# Editing a minibinder against an Lrp/AsnC family regulator

The starting design is a helical minibinder of 94 residues that lays two helices against an Lrp/AsnC family transcriptional regulator from Pseudomonadota. All structures and binding effects here are computed, so treat them as plausible guesses rather than measurements.

Target sequence: MIKADVSVIEPKAVGRHISMFVLVSLERERADIVDRFKESIRSTPEVMNGYYVTGESDFALVVTAKDMEDYEKFTRRFFYENPDIKGFKTMVIMDRVKVGFSIPVSVADDPA

Starting binder sequence: SSERERLFDISWKVGDRVYDIIVRELDLSEEDKLELYGNILFPIEYVLNHADDGLSEEELRRKMIEDAEKYVKDMAFFKKTAEIFLKLLREELQ

Backbone model:
Amino acid sequence: MIKADVSVIEPKAVGRHISMFVLVSLERERADIVDRFKESIRSTPEVMNGYYVTGESDFALVVTAKDMEDYEKFTRRFFYENPDIKGFKTMVIMDRVKVGFSIPVSVADDPA
Amino acid sequence: SSERERLFDISWKVGDRVYDIIVRELDLSEEDKLELYGNILFPIEYVLNHADDGLSEEELRRKMIEDAEKYVKDMAFFKKTAEIFLKLLREELQ
């Protein structure tokens, strides 16, 4: 019996040739501002991953874009037009060294 | 619609020109072009962080340049890119 298959699609395979790791700082770290930003992440298809993190930044995102012009348009919509954003820092992803969501499984089969 | 929008547009225009100038001057691999693109984004972030300070247009331009100059001084490995960025930013803000 064959179960349902899940495939991981490379961004390039759908015409998105640039990936960015983006650190985001909010104007204020208040619960309502954080929750609004979480909602904006969830509703934004260009953001593949979003993480609320510790450190100097508030969020870390993985963003994909077709090209540089497409990324500029994204930053306008997602950052410039959002008054809750203090700033952002983009690191262009040079290579996707490992992609996966598998977790090493312990021999313990009853975590409750 | 606002001074923040105008400065954001100028910063991207300058970044695009810096990219084109450097790519034309050097024979870069595709990997090096990606690295170059990442380097031009740092000055954009720096100059935009102060766009909302409620200052006159002249004071906003001065602060943006001062912050970018501080960034260049502290980040030597971005120096060439940031120097070209600062030159073009000054030209556009005049």

The binder's first helix lies along a target helix. Binder R4, E5 and F8 gather around target Y80, binder D9 forms a salt bridge with target R76, and binder W12 rests on target Y71 and E72. The second helix reaches across to the target's strand at F88 to V92 and the loop residue M94 beyond it.

Each trial edits the best design so far, called the incumbent, and is judged against it. Edited positions always belong to the binder.

## The two binding helices

Trial 1 makes three edits: F to Y at position 8, D to R at position 9 and E to D at position 45. In the incumbent, F8 lies against target R76 and Y80, D9 pairs with target R76, and E45 touches target F88 and K89. In this variant, the binder's predicted hold on the target is weaker. No reliable binding geometry emerges, and the effects of the added hydroxyl, reversed charge and shorter acid cannot be separated here.

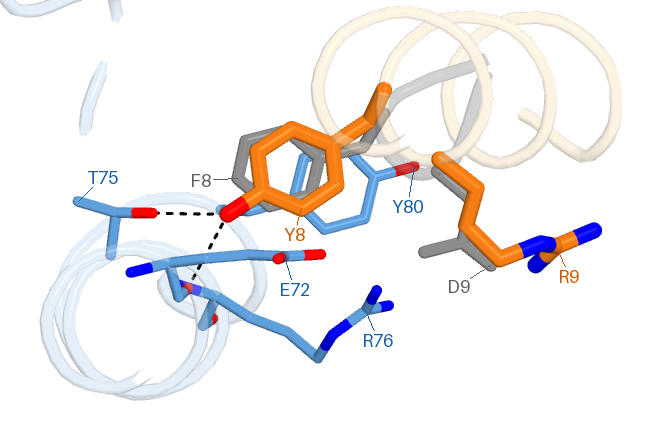
F to Y at position 8 and D to R at position 9, with old side chains in gray, new ones in orange, and target E72, T75, R76 and Y80 in blue. Here and below, any dashes link polar atoms that lie close in one sampled model; a bond that most other predictions lack is treated as absent in the text.

Trial 2 changes R to M at position 4, D to Y at position 9 and E to Q at position 45. The old residues meet target Y80, R76 and the F88–K89 pair, respectively. Owing to these edits, the modelled complex weakens, and the binder's placement is uncertain. Each edit removes a charge, but none can be singled out.

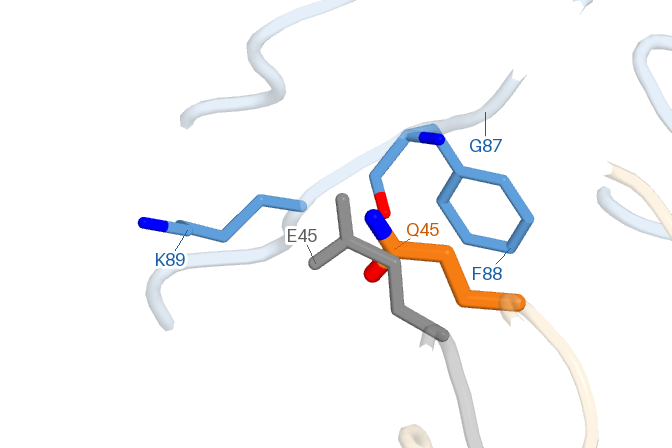
E to Q at position 45, overlaid on the incumbent's pose beside target G87, F88 and K89.

Trial 3 changes Y to N at position 19, L to M at position 34 and E to S at position 45. Y19 grazes target M68, L34 sits on target V92, and E45 meets target F88 and K89. Once these edits are introduced, the design is predicted to bind more weakly, with no clear docking position. Serine may be too short to reach the strand, though either other edit could be responsible.

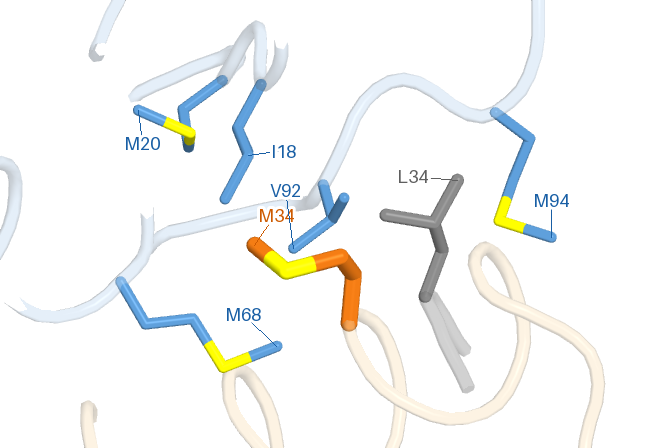
L to M at position 34, overlaid on the incumbent's pose near target I18, V92 and M94.

Trial 4 changes G to H at position 38, where the glycine just brushes target V92. In the histidine variant, the computed hold is weaker. Its contacts cannot be read with confidence, but a bulky ring probably crowds a spot where glycine lets the helix approach the strand.

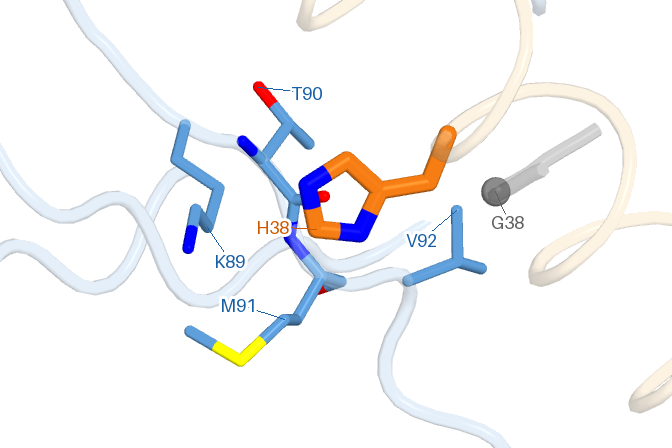
G to H at position 38, overlaid on the incumbent's pose against target K89 through V92.

Trial 5 changes R to M at position 4, E to A at position 5 and Y to W at position 19. R4 and E5 lean on target Y80, while Y19 skims target M68. With these edits, the complex is expected to weaken. The binder has no dependable placement, which leaves the cause open.

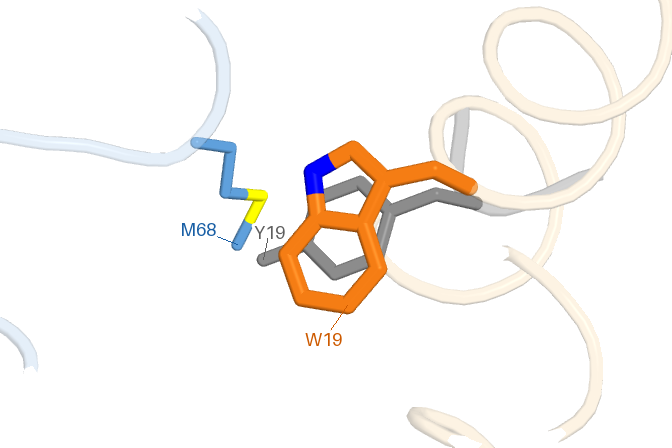
Y to W at position 19, overlaid on the incumbent's pose near target M68.

Trial 6 changes E to R at position 31, where the glutamate lies against target M94. Once arginine is introduced, the design becomes a weaker binder in the prediction, and its orientation is unresolved. Methionine is uncharged, so the old contact does not explain why a charge reversal matters.

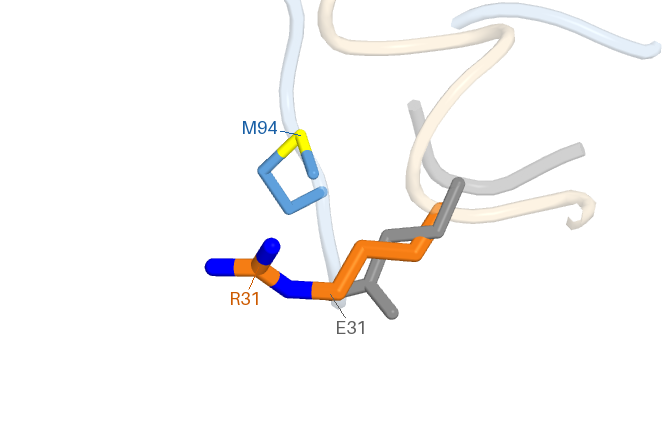
E to R at position 31, shown with target M94.

Trial 7 changes only D to R at position 9, the salt-bridge partner of target R76. In this variant, the predicted hold is far stronger, and it becomes the incumbent.

R9 hardly contacts target R76, but the interface shifts around it. Binder R4 gains a backbone hydrogen bond with target Y80, and binder F8 reaches target E72. Binder E5 and E35 let go of target Y80 and M94, respectively, while binder D16 comes close to the similarly charged target E72. These contacts do not fully explain so large a gain. Perhaps the salt bridge holds the helix in a poorer position overall, a reminder that an attractive pair need not help the whole interface.

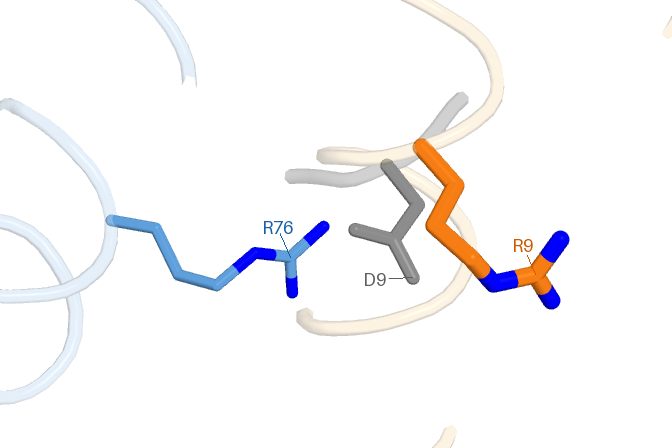
D to R at position 9, shown with target R76.

## The target's helix and neighboring strand

Trial 8 changes F to Y at position 8, L to F at position 41 and E to D at position 45. F8 now nestles among target E72, R76 and Y80, and L41 among target M68, Y71 and T90. E45 lies along target F88 to T90 and hydrogen bonds to that threonine. Owing to these edits, the modelled complex weakens sharply and loses its defined arrangement. The larger side chains at positions 8 and 41 may overfill snug sites, although neither is tested alone.

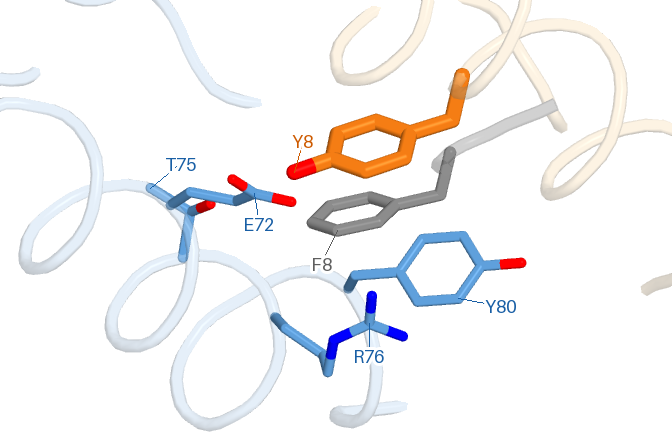
F to Y at position 8, overlaid on the incumbent's pose among target E72, T75, R76 and Y80.

Trial 9 changes L to R at position 34, where the leucine covers target V92 and M94. Once this edit is introduced, predicted binding becomes far weaker, with no trustworthy docked structure. The likely reason is that burying a charge on a nonpolar patch strips away its water and offers no partner in return.

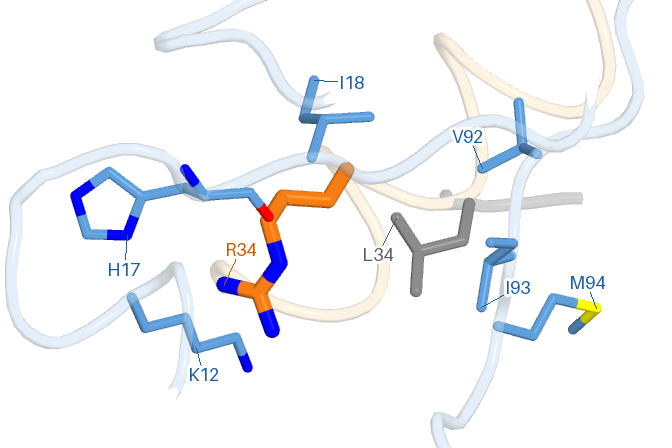
L to R at position 34, overlaid on the incumbent's pose near target I18, V92 and M94.

Trial 10 changes D to Y at position 16, E to D at position 45 and R to N at position 61. D16 sits near the negative charge of target E72, E45 lies on the strand and bonds to target T90, and R61 has no lasting target contact. In this variant, the computed hold is stronger, and all three edits pass into the incumbent.

Y16 spreads over target M68, E69 and E72 and hydrogen bonds to the last of these. D45 keeps the bonds to the backbone and side chain of target T90, N61 makes no steady contact, and binder W12 gains packing against target Y71. Trading repulsion for a ring that both packs and bonds makes position 16 the likeliest contributor, but the trial does not isolate it.

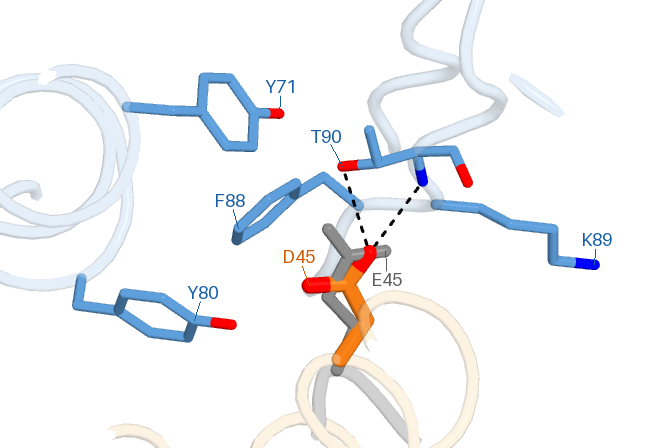
E to D at position 45, shown with target Y71, Y80, F88, K89 and T90.

## The rim of the interface

Trial 11 changes I to L at position 22, which has no persistent contact with the target. With this edit, the predicted complex stays about as it was, and the incumbent is kept. Leucine also stays clear of the target, so a swap between similar nonpolar residues probably disturbs little.

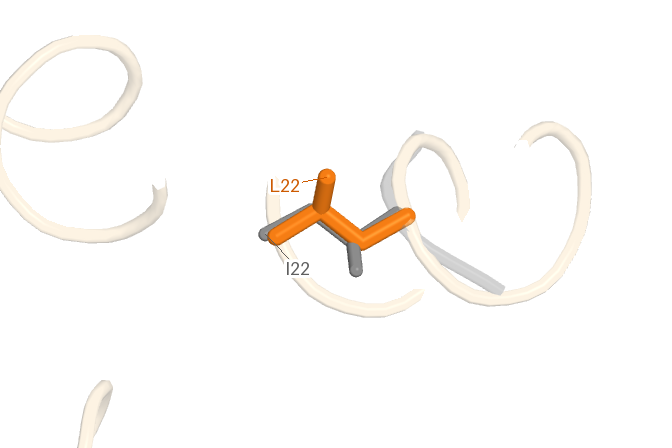
I to L at position 22, with no target residue close enough to draw.

Trial 12 changes L to S at position 48, another residue without a steady target contact. Once serine is introduced, the design is predicted to be a far weaker binder, and it cannot be placed reliably. Direct contacts do not explain this. The leucine may support the binder's own helical packing, which a small polar residue would do poorly.

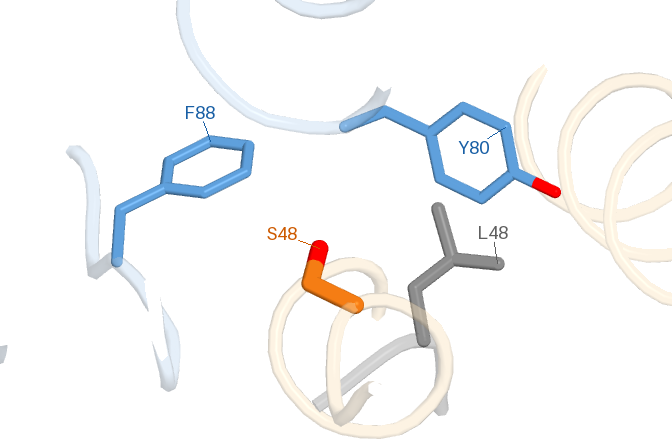
L to S at position 48, shown with target Y80 and F88.

Trial 13 changes Y to F at position 19, Y to K at position 37 and Y to F at position 46. Of these, only Y37 consistently touches the target, at I18 and M68. In this variant, the modelled hold is essentially unchanged, so the incumbent stays. K37 touches the same residues, plausibly through the nonpolar stem of its side chain. Elsewhere, binder D67 gains a salt bridge with target K89, while binder K73 leaves target M94.

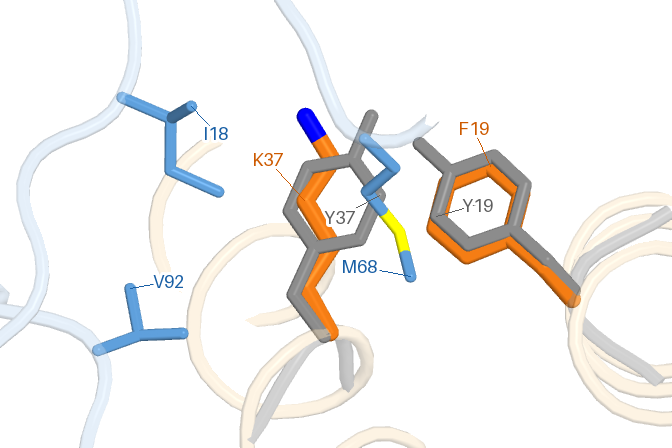
Y to K at position 37 and Y to F at position 19, shown with target I18, M68 and V92.

Trial 14 changes Y to F at position 19, I to L at position 22 and E to R at position 31. Only E31 has a steady partner, target M94. Owing to these edits, the computed complex weakens. R31 still meets target M94, but binder W12 loses target Y71, binder Y37 loses target I18, and binder R9 approaches the positive target R76. These scattered changes suggest a less favorable seating of the whole binder.

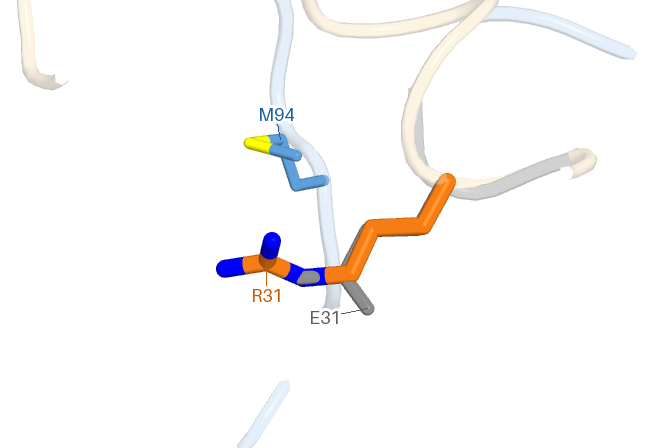
E to R at position 31, beside target M94.

## Around target T90 and M68

Trial 15 changes D to Y at position 45, where the aspartate touches target F88 and hydrogen bonds to target T90. Once tyrosine is introduced, binding is expected to be far weaker. Y45 rests on target K89, the bonds to target T90 vanish, and the binder's own Y71 loses its packing on that lysine. The ring is probably too large to place its oxygen where the acid does.

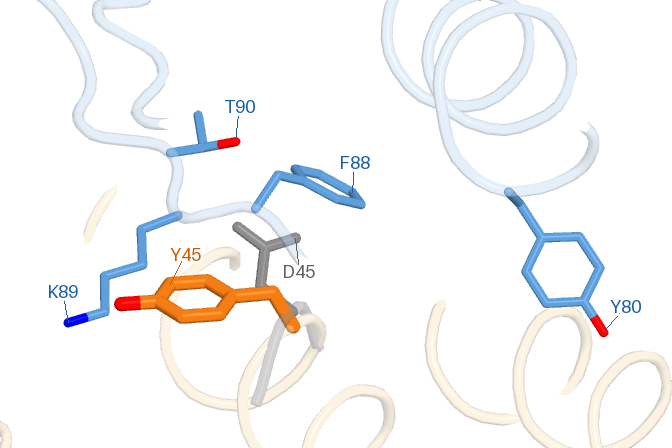
D to Y at position 45, shown with target Y80, F88, K89 and T90.

Trial 16 changes D to G at position 20, E to R at position 31 and Y to K at position 37. D20 has no regular target partner, E31 meets target M94, and Y37 covers target I18 and M68. In this variant, the predicted hold is about the same, and the edits are not kept. G20 remains uninvolved, R31 retains target M94, and K37 retains only target M68. The cost of arginine at position 31 therefore seems to depend on the surrounding sequence.

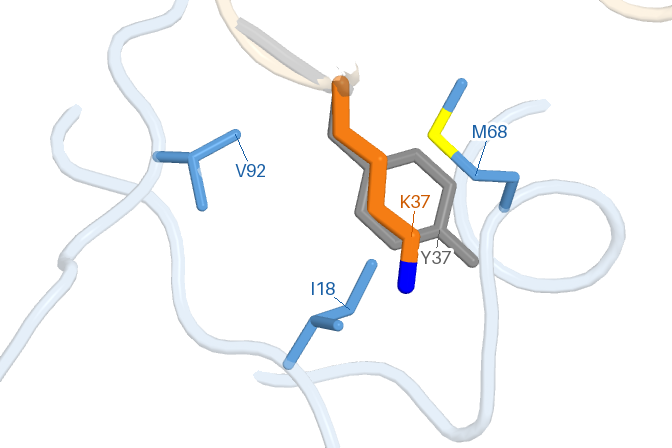
Y to K at position 37, shown with target I18, M68 and V92.

Trial 17 changes Y to T at position 37, F to Y at position 42 and D to E at position 45. Y37 lies on target I18 and M68, F42 lacks a stable target contact, and D45 engages target F88 and T90. With these edits, the modelled complex holds much as before, and the incumbent remains.

T37 touches target M68 and V92, Y42 finds no steady partner, and E45 preserves the hydrogen bonds to target T90. Binder W12 and L41 lose target Y71 and M68, respectively, at no clear net cost. Either acid appears able to serve at position 45.

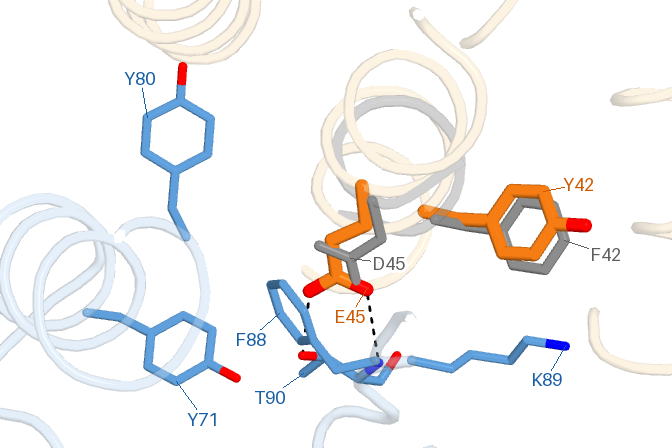
D to E at position 45 and F to Y at position 42, shown with target Y71, Y80, F88, K89 and T90.

Trial 18 changes only Y to F at position 19, which makes no sustained target contact in the incumbent. Once this edit is introduced, predicted binding is neither appreciably tighter nor weaker, and the incumbent stands. F19 also stays off the target, suggesting that the hydroxyl contributes little.

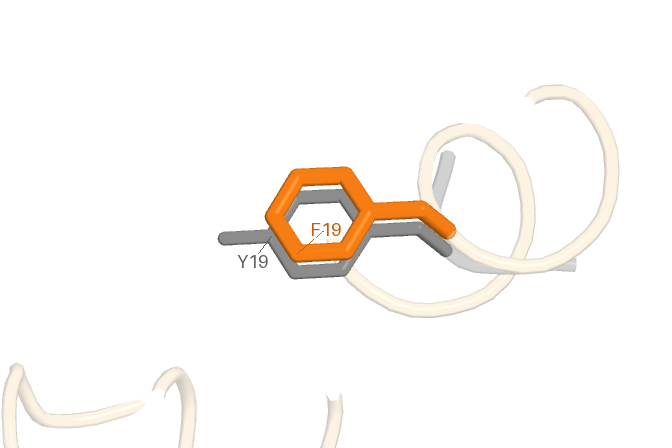
Y to F at position 19, with no target residue near enough to show.

## The whole interface

The best design overall comes from trial 10 and is predicted to bind far better than the start. It carries D to R at position 9, D to Y at position 16, E to D at position 45 and R to N at position 61.

Final binder sequence: SSERERLFRISWKVGYRVYDIIVRELDLSEEDKLELYGNILFPIDYVLNHADDGLSEEELNRKMIEDAEKYVKDMAFFKKTAEIFLKLLREELQ

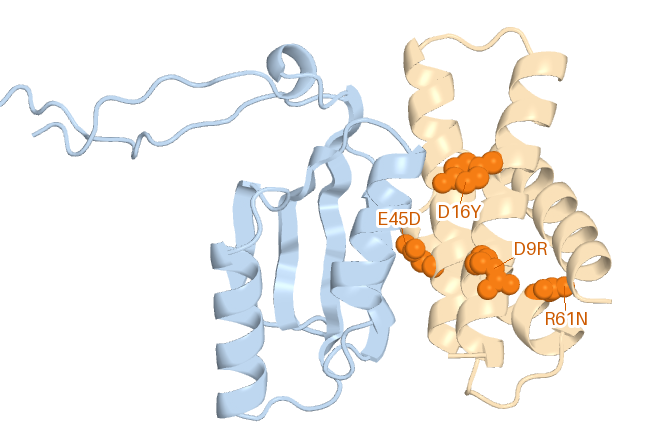
The final complex, with the target in pale blue, the binder in pale orange and side chains that differ from the start as orange spheres.

Along the target helix from M68 to Y80, the predictions favor a row of aromatic binder residues: F8, W12 and Y16, the last also hydrogen bonding to target E72. They strongly prefer arginine to aspartate at position 9, even though it is binder E5 that pairs with target R76 in the final complex.

On the binder's second helix, they favor leucines at positions 34 and 41, the former on target V92 and M94 and the latter on target M68, Y71 and T90. They also favor aspartate or glutamate at position 45 to bond with target T90. Binder N49 and Y71 add hydrogen bonds to the target's F88 backbone and K89, respectively. Position 37 is more permissive, accepting lysine or threonine in the combinations tried.

The predictions argue against arginine at position 34, histidine in place of G38, tyrosine at position 45 and serine in place of L48. Arginine at position 31 is a context-dependent risk, while tyrosine at position 8 and phenylalanine at position 41 are suspect only from combined edits. Overall, they favor a binder that sets aromatic rings against the target's helix, leucines on its nonpolar patches and an acid at its strand.